Reshaping a minibinder against a Flavobacteriales histidine kinase

A methionine sits in a loop just ahead of a β-strand on the target, a histidine kinase from Flavobacteriales, and a 70-residue minibinder is modelled around its side chain. All structures and binding effects here are computed and would need confirming by experiment.

Target sequence: MTQNQAQSLLEKLHNLDNLSGKALQEAVVQLLDQEVAYFNWTGFYFMNDAAKQLEIGPYVGAYTDHTVIPYGRGICGQVAVSGMTFEVPDVNAQDNYLACSLETKSEIVVPMYKGEVLVGQLDIDSHKINPFTEEDHEVLNKVVEFVAARLD

Starting binder: LSRRDLRVTLEPDPDRPDFILAIHRHGSRSVELSFPADDDGKPLSIGDISAAGLELIIEKADEFRRRLEQ

In silico complex, binder last:
């Protein structure tokens, strides 16, 4: 996204400061989907360390059966283990990609920390090849920080 | 010091049947690993990185952070 789009998105995010928990997560995935044309599937996953799995939270986009993802499995499962943002610029170069839809061409998964604790992640699929920028990554880090501070 | 500033990309190598793992922080980029093509000459699937491969990615990310702190 452009710096002007980033500025507008963050202003709208901060106007959600009266929300928390699931209501905030629902509002955030709607905001991201509406404001960024190449964010075509946007959803949260949350850590379940006892079960060693991610569990789907609120999302916008195509229906998915990937409601539980084991740690280490796929891009989301690898972010759960590594605690780092993973980006796949072109999923069509892959044989066994876990796609929510056939139109998915790229993915970014951003870890969500509360303090030093990895509590979840934000998963974004795009219908465009290599659409995600450094500005996108910086904005998405601020989004997950805002949500993590307001989980309850 | 935190991993939250790091972004890992897996990209096809334009010159070889390999994937390049690149690690990014605030516009700095380091190419850290090359993943060879499989027996059929195809790039490895990102979703199929082994536990050992993932540990190596984490180690390379930690090295990159240390270099940036110099």
């Amino acid at each position: 996204m452009t710096q002007n789009q980033a500025q507008s998105l963050l202003e709208k995010l901060h106007n959600l400061d009266n929300l928390s928990g699931k209501a905030l997560q629902e509002a955030v995935v709607q905001l991201l989907d509406q404001e960024v044309a190449y964010f075509n599937w946007t959803g949260f996953y949350f850590m379940n360390d006892a079960a060693k799995q991610l569990e789907i939270g609120p999302y916008v986009g195509a229906y998915t059966d990937h409601t539980v993802i084991p740690y280490g499995r796929g891009i989301c499962g690898q972010v759960a283990v590594s605690g780092m943002t993973f980006e796949v610029p072109d999923v069509n170069a892959q044989d066994n990609y876990l796609a929510c839809s056939l139109e998915t061409k790229s993915e970014i998964v951003v870890p969500m920390y509360k303090g030093e604790v990895l509590v979840g992640q934000l998963d974004i699929d795009s219908h465009k090849i290599n659409p995600f920028t450094e500005e996108d990554h910086e904005v998405l880090n601020k989004v997950v920080e805002f949500v993590a501070a307001r989980l309850d | 010091l935190s991993r939250r500033d790091l972004r890992v990309t897996l990209e096809p190598d334009p010159d070889r049947p390999d994937f390049i793992l690149a690690i990014h922080r605030h516009g700095s980029r380091s190419v850290e690993l090359s993943f060879p093509a499989d027996d059929d000459g195809k790039p490895l699937s990102i979703g199929d990185i082994s536990a050992a491969g993932l540990e190596l990615i984490i180690e390379k990310a930690d090295e990159f952070r240390r270099r940036l702190e110099q």

The binder's first strand pairs with the backbone of target Thr85 and Glu87, while its helix covers target Val81, Ser82, Phe86 and that methionine, Met84. Binder Arg4 and Arg7 reach nearby glutamates, and the loop around binder Ile46 meets target Ile75 and Gln78. All mutations are in the binder, and each candidate is compared with the working design, the best so far.

With p.Pro12Tyr/p.Val31Thr, predicted binding is improved. Pro12, on the first strand, has no steady target contact, whereas tyrosine lies against target Ala93 and Gln94. Position 31, on the third strand, stays off the interface. The aromatic ring plausibly extends the contact surface, though the mutations are not tested separately. This becomes the working design.

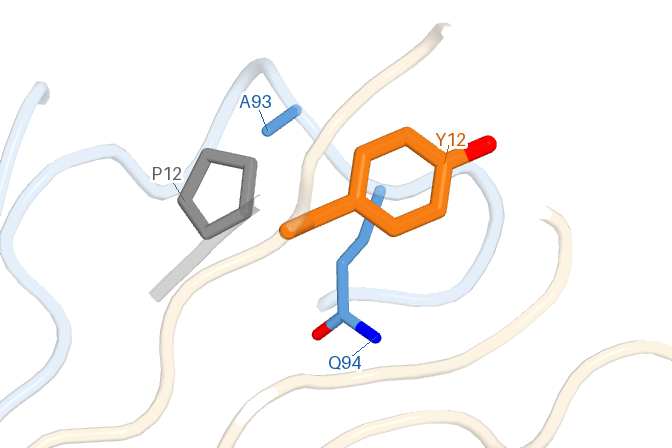
The p.Pro12Tyr site with target Ala93 and Gln94, showing the old side chain in gray, the new in orange and target residues in blue. Only one of the repeated predictions is pictured each time, with dashes for its possible hydrogen bonds; the discussion ignores those that don't recur across predictions.

The candidate p.Arg4Lys/p.Leu6Tyr/p.Asp48Leu is a far poorer predicted binder, with no reliable placement on the target. In the working design, Arg4 rests on target Tyr113, hydrogen-bonds to the Gly115 backbone and forms a salt bridge with Glu116. Leu6 touches target Met84, and Asp48 only grazes Arg73 and Gln78. Lysine keeps the charge but lacks arginine's flat, hydrogen-bonding guanidinium, one possible cost among these changes.

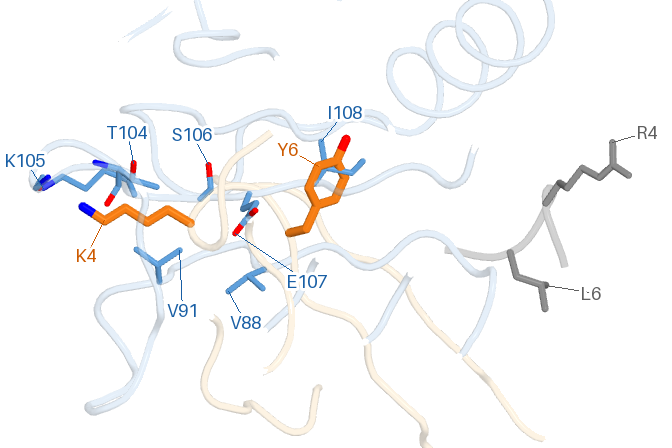
The p.Arg4Lys/p.Leu6Tyr sites, overlaid on the earlier pose, with target residues including Val88, Val91 and Glu107.

For p.Arg4Ser/p.Phe19Asn, predicted binding is much weaker. Ser4 keeps the Tyr113 contact and a backbone hydrogen bond to target Asn141, but loses the links to Gly115 and Glu116, presumably being too short and uncharged. On the second strand, Asn19 only brushes target Gln94, where phenylalanine packs. Binder Leu6 and Leu10 also slip off target Met84 and Phe86.

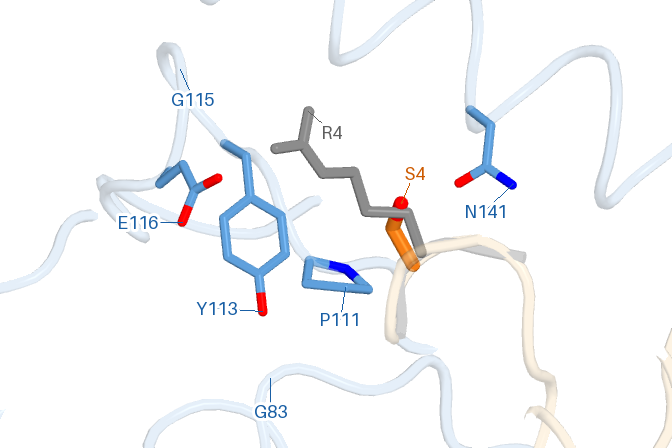
The p.Arg4Ser site with target Tyr113, Gly115, Glu116 and Asn141.

The modelled interface improves greatly with p.Phe19His/p.Ser45Thr/p.Ile46Pro. His19 leaves target Gln94, and position 45 remains marginal. Ile46 touches target Ile75, Val88, Gln94 and Tyr97 and makes backbone hydrogen bonds to Gln78 and Gln94; proline retains only Val88. The gains are elsewhere: binder Gly47 switches its backbone partner from target Gly74 to Ile75, Asp48 bonds to the Gly74 backbone, and Ile57 settles on Phe86. Proline's restricted backbone may set the loop in a better shape, although its effect is not isolated. All three mutations are carried forward.

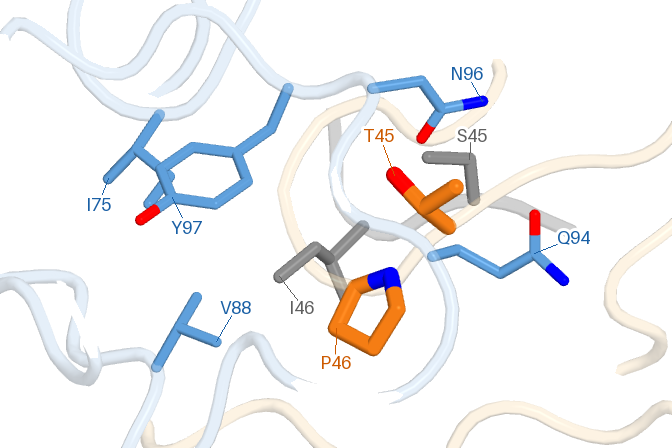
The p.Ile46Pro/p.Ser45Thr sites with target Ile75, Val88, Gln94, Asn96 and Tyr97.

The pair p.Arg7Asp/p.Leu54Thr is predicted to be very harmful, leaving the binding position uncertain. Arg7 lies over target Thr85 and His137 and pairs with Glu87 and Glu134, so aspartate would probably be repelled. The helix residue Leu54 covers target Gln78, Val81 and Phe86, a largely nonpolar patch that the smaller, more polar threonine would likely fill poorly.

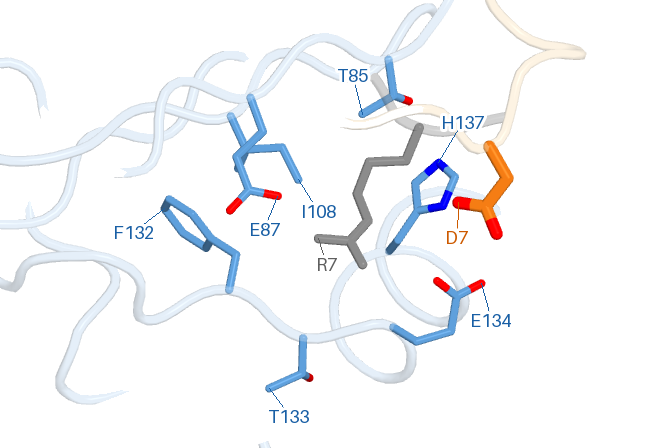
The p.Arg7Asp site, overlaid on the earlier pose, with target Thr85, Glu87, Glu134 and His137.

Predicted binding is sharply reduced by p.Arg4His/p.Leu54Ala/p.Ala61Ile, and no dependable complex emerges. Histidine is shorter than arginine and mostly neutral, so it may not hold target Glu116. Ala54 would give up much of leucine's cover of Val81 and Phe86, while isoleucine adds bulk where Ala61 already meets target Met84. Any of these could be responsible.

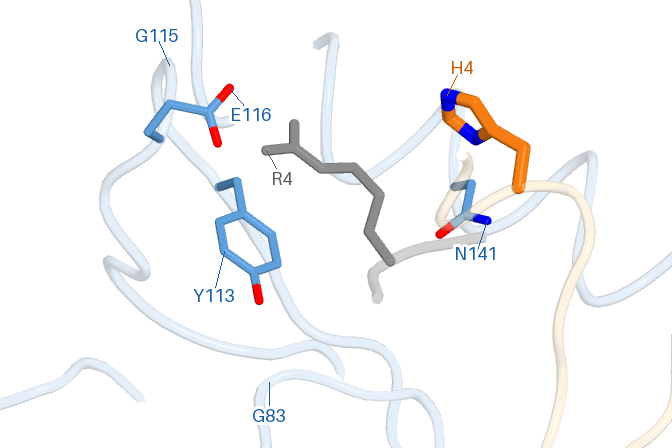
The p.Arg4His site, overlaid on the earlier pose, with target Tyr113, Gly115 and Glu116.

With p.Arg7Lys/p.Leu10Gln, the modelled interface deteriorates badly. Lys7 preserves the salt bridges to target Glu87 and Glu134. Gln10 keeps leucine's strand pairing and Phe86 contact, adding Val88 and a hydrogen bond to Gln78. However, binder Gly47 and Asp48 lose their bonds to target Ile75 and Gly74, and Ile57 leaves Phe86. A polar amide beside that ring may unsettle its neighbours, so a new hydrogen bond need not be a net gain.

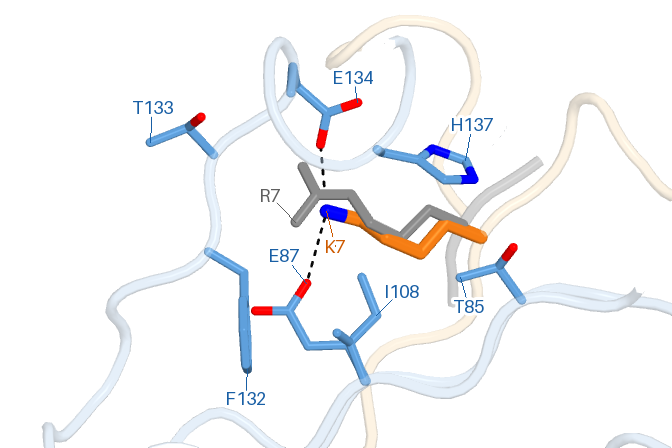
The p.Arg7Lys site with target Thr85, Glu87, Glu134 and His137.

Next, p.Arg7Phe/p.Thr9His/p.Ile49Tyr gives a much poorer predicted binder. Phe7 still covers target Thr85 and His137 but cannot form salt bridges. His9 touches Glu87 and Pro89 as threonine does, while Tyr49 trades isoleucine's packing and backbone bond at target Gln78 for contact with Asn96. Binder Arg3 loses target Ser82, and Tyr12 loses Ala93 and Gln94, suggesting a disturbance along the whole strand.

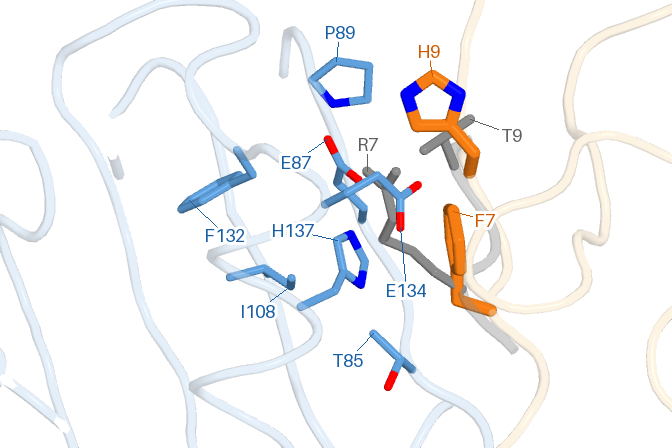
The p.Arg7Phe/p.Thr9His sites with target Thr85, Glu87, Pro89, Glu134 and His137.

For p.Gly27Phe/p.Ile57Lys, predicted binding is far weaker and the binder cannot be placed with confidence. Gly27, in a loop, only skims target Glu134, but may allow a backbone shape that other residues resist. Lysine at 57 would put a charge where isoleucine meets the nonpolar ring of target Phe86.

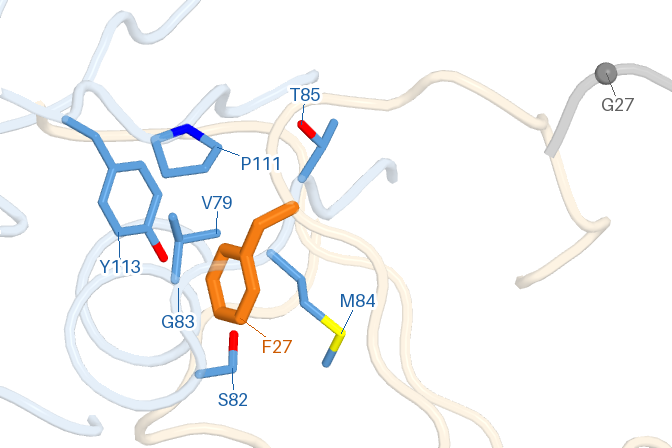
The p.Gly27Phe site, overlaid on the earlier pose, with target residues including Ser82, Met84 and Thr85.

The combination p.Gly27Asp/p.Ala61Leu is predicted to be strongly harmful, again without a trustworthy pose. Aspartate could be repelled by target Glu134, though losing glycine's flexibility would fit both substitutions at 27. Leucine at 61, like isoleucine earlier, may crowd target Met84.

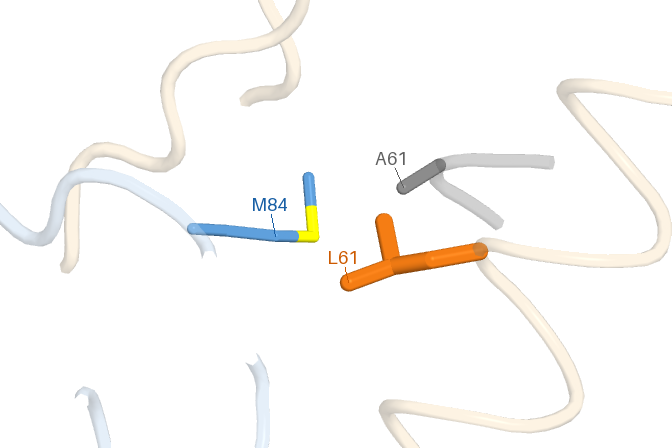
The p.Ala61Leu site with target Met84.

Predicted binding is stronger with p.Asp38Tyr/p.Gly53Lys. Neither loop position 38 nor helix position 53 touches the target steadily, before or after, so contacts do not explain the result. Lysine favors a helix more than glycine does and might steady the segment bearing Leu54. Both mutations join the working design.

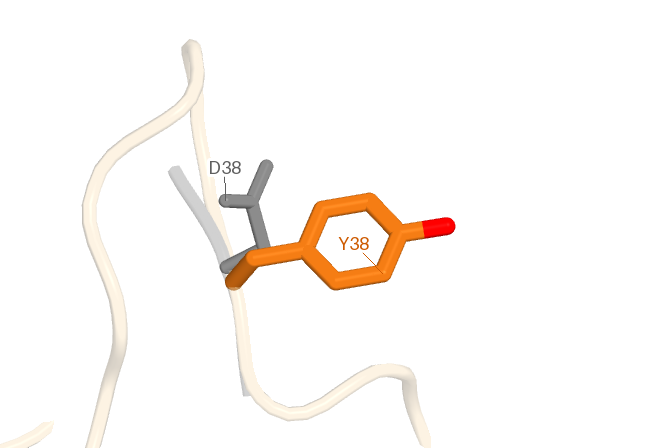
The p.Asp38Tyr site, with no target residue near enough to be drawn.

With p.Leu6Lys/p.Pro46Gly/p.Ile49Val, predicted binding is greatly reduced and the pose is unresolved. Lysine would bring a charge to the place where Leu6 meets target Met84 and pairs with Thr85. Pro46 now only grazes the target, but glycine could loosen its loop, and valine offers target Gln78 less surface than Ile49 does.

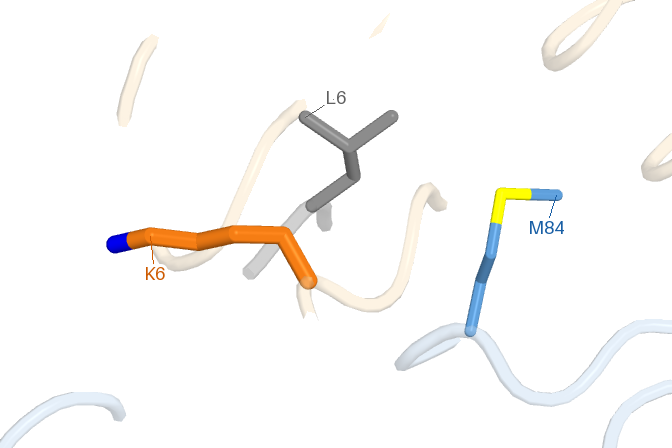
The p.Leu6Lys site, overlaid on the earlier pose, with target Met84.

The candidate p.Arg4Glu/p.Leu6Phe is a far poorer predicted binder, with no convincing docked arrangement. Glutamate would replace the salt bridge to target Glu116 with a meeting of like charges. Phenylalanine keeps position 6 nonpolar, but its rigid ring may fit Met84 less well than leucine.

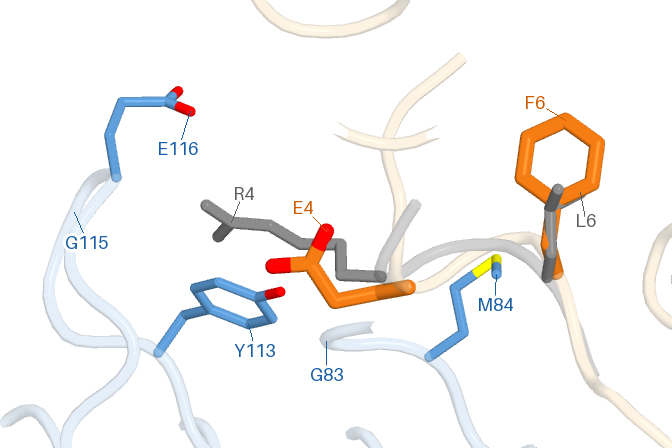
The p.Arg4Glu/p.Leu6Phe sites with target Met84, Tyr113, Gly115 and Glu116.

The modelled interface deteriorates markedly with p.Asp48Glu/p.Ile57Met. Glu48 loses aspartate's hold on target Gly74 and merely brushes Gln78. Met57 adds target Met84 to its Phe86 contact, and binder Ile58 gains Val81, but Leu54 comes off Phe86 and Gly47 releases Ile75. Both substitutions look conservative, yet their extra reach seems to shift the loop and helix.

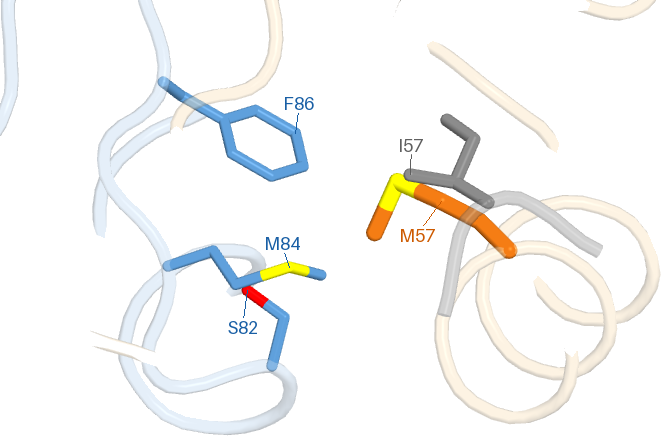
The p.Ile57Met site with target Ser82, Met84 and Phe86.

Two reversions, p.Tyr12Pro/p.Thr45Ser, make predicted binding much weaker. Pro12 gives up tyrosine's contacts with target Ala93 and Gln94, while Ser45 touches Asn96, which threonine no longer reaches steadily. This agrees with the earlier gain involving Tyr12, although a role for Thr45 cannot be excluded.

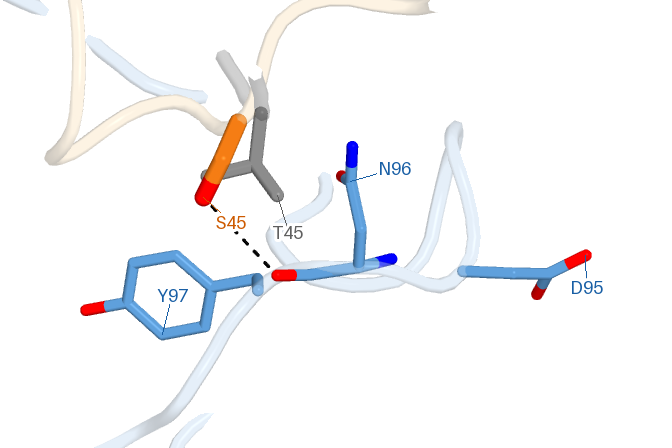
The p.Thr45Ser site with target Asp95, Asn96 and Tyr97.

The set p.Leu6Val/p.Arg7Gln/p.Leu54Gln is predicted to be very harmful and yields no credible pose. Valine shortens the side chain facing target Met84, Gln7 removes the charge serving Glu87 and Glu134, and Gln54 brings a polar group to Val81 and Phe86. Packing and electrostatics probably suffer together.

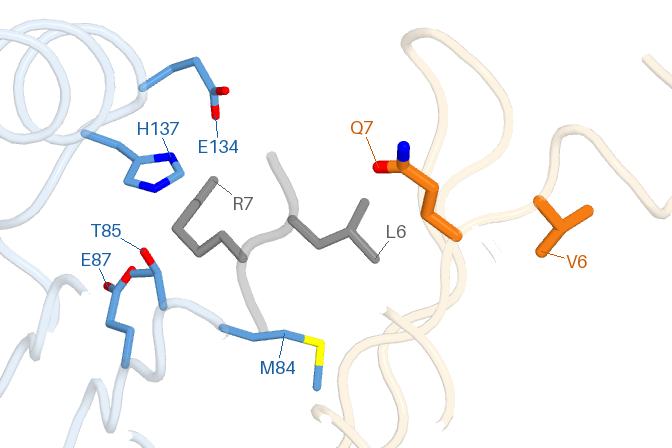
The p.Arg7Gln/p.Leu6Val sites, overlaid on the earlier pose, with target Met84, Thr85, Glu87, Glu134 and His137.

For p.Arg7Asn/p.Gly47Tyr, predicted binding is heavily reduced. Asn7 keeps only target Thr85, losing His137 and the salt bridges. Tyr47 packs against target Gly74, Ile75, Val91 and Tyr97 and hydrogen-bonds to Glu107, but glycine's backbone bond to Ile75 disappears. Binder Asp48 loses its Gly74 bond and Ile57 leaves Phe86. The new contacts apparently do not repay these losses.

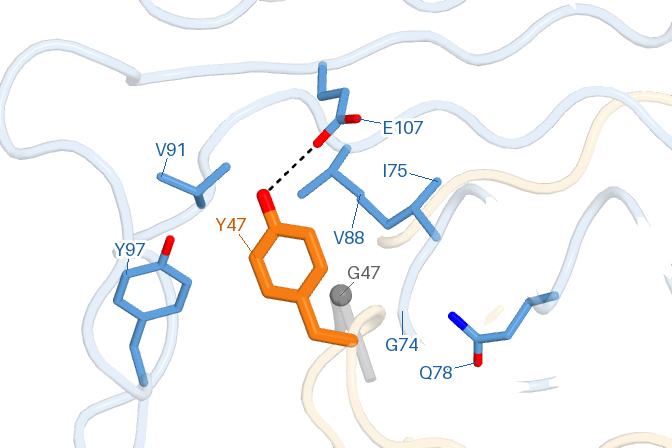
The p.Gly47Tyr site with target Gly74, Ile75, Val91, Tyr97 and Glu107.

The best design overall is the working design, carrying p.Pro12Tyr/p.Phe19His/p.Val31Thr/p.Asp38Tyr/p.Ser45Thr/p.Ile46Pro/p.Gly53Lys. It is a far better predicted binder than the start, with a confidently modelled interface.

Final binder: LSRRDLRVTLEYDPDRPDHILAIHRHGSRSTELSFPAYDDGKPLTPGDISAAKLELIIEKADEFRRRLEQ

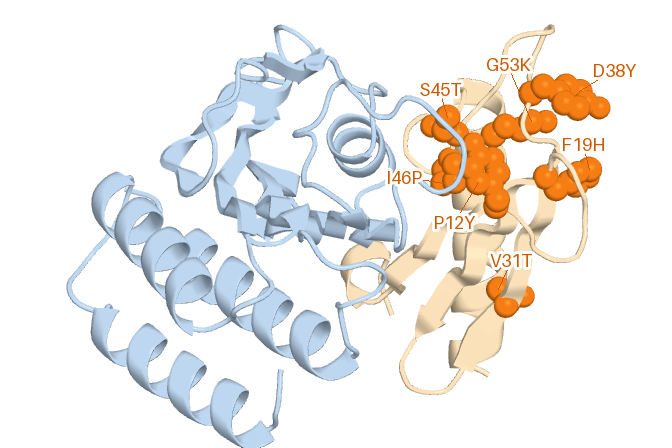
The final complex, with the target in pale blue, the binder in pale orange and side chains that differ from the start as orange spheres.

Since mutations always come in groups, preferences at single positions remain inferences. The predictions favor a binder strand paired with target Thr85 and Glu87, with Arg4 facing Glu116, Arg7 facing Glu87 and Glu134, and Tyr12 against Ala93 and Gln94. Around target Met84 and Phe86 they favor closely fitted nonpolar side chains: binder Leu6, Val8, Leu10, Leu54, Ile57 and a small Ala61. They also favor a loop of Pro46, Gly47, Asp48 and Ile49 that hydrogen-bonds to target Gly74, Ile75 and Gln78. They argue against replacing either arginine or Gly27, putting polar groups into the nonpolar patch, adding bulk beside Met84, or gaining side-chain contacts at the expense of the loop's backbone bonds.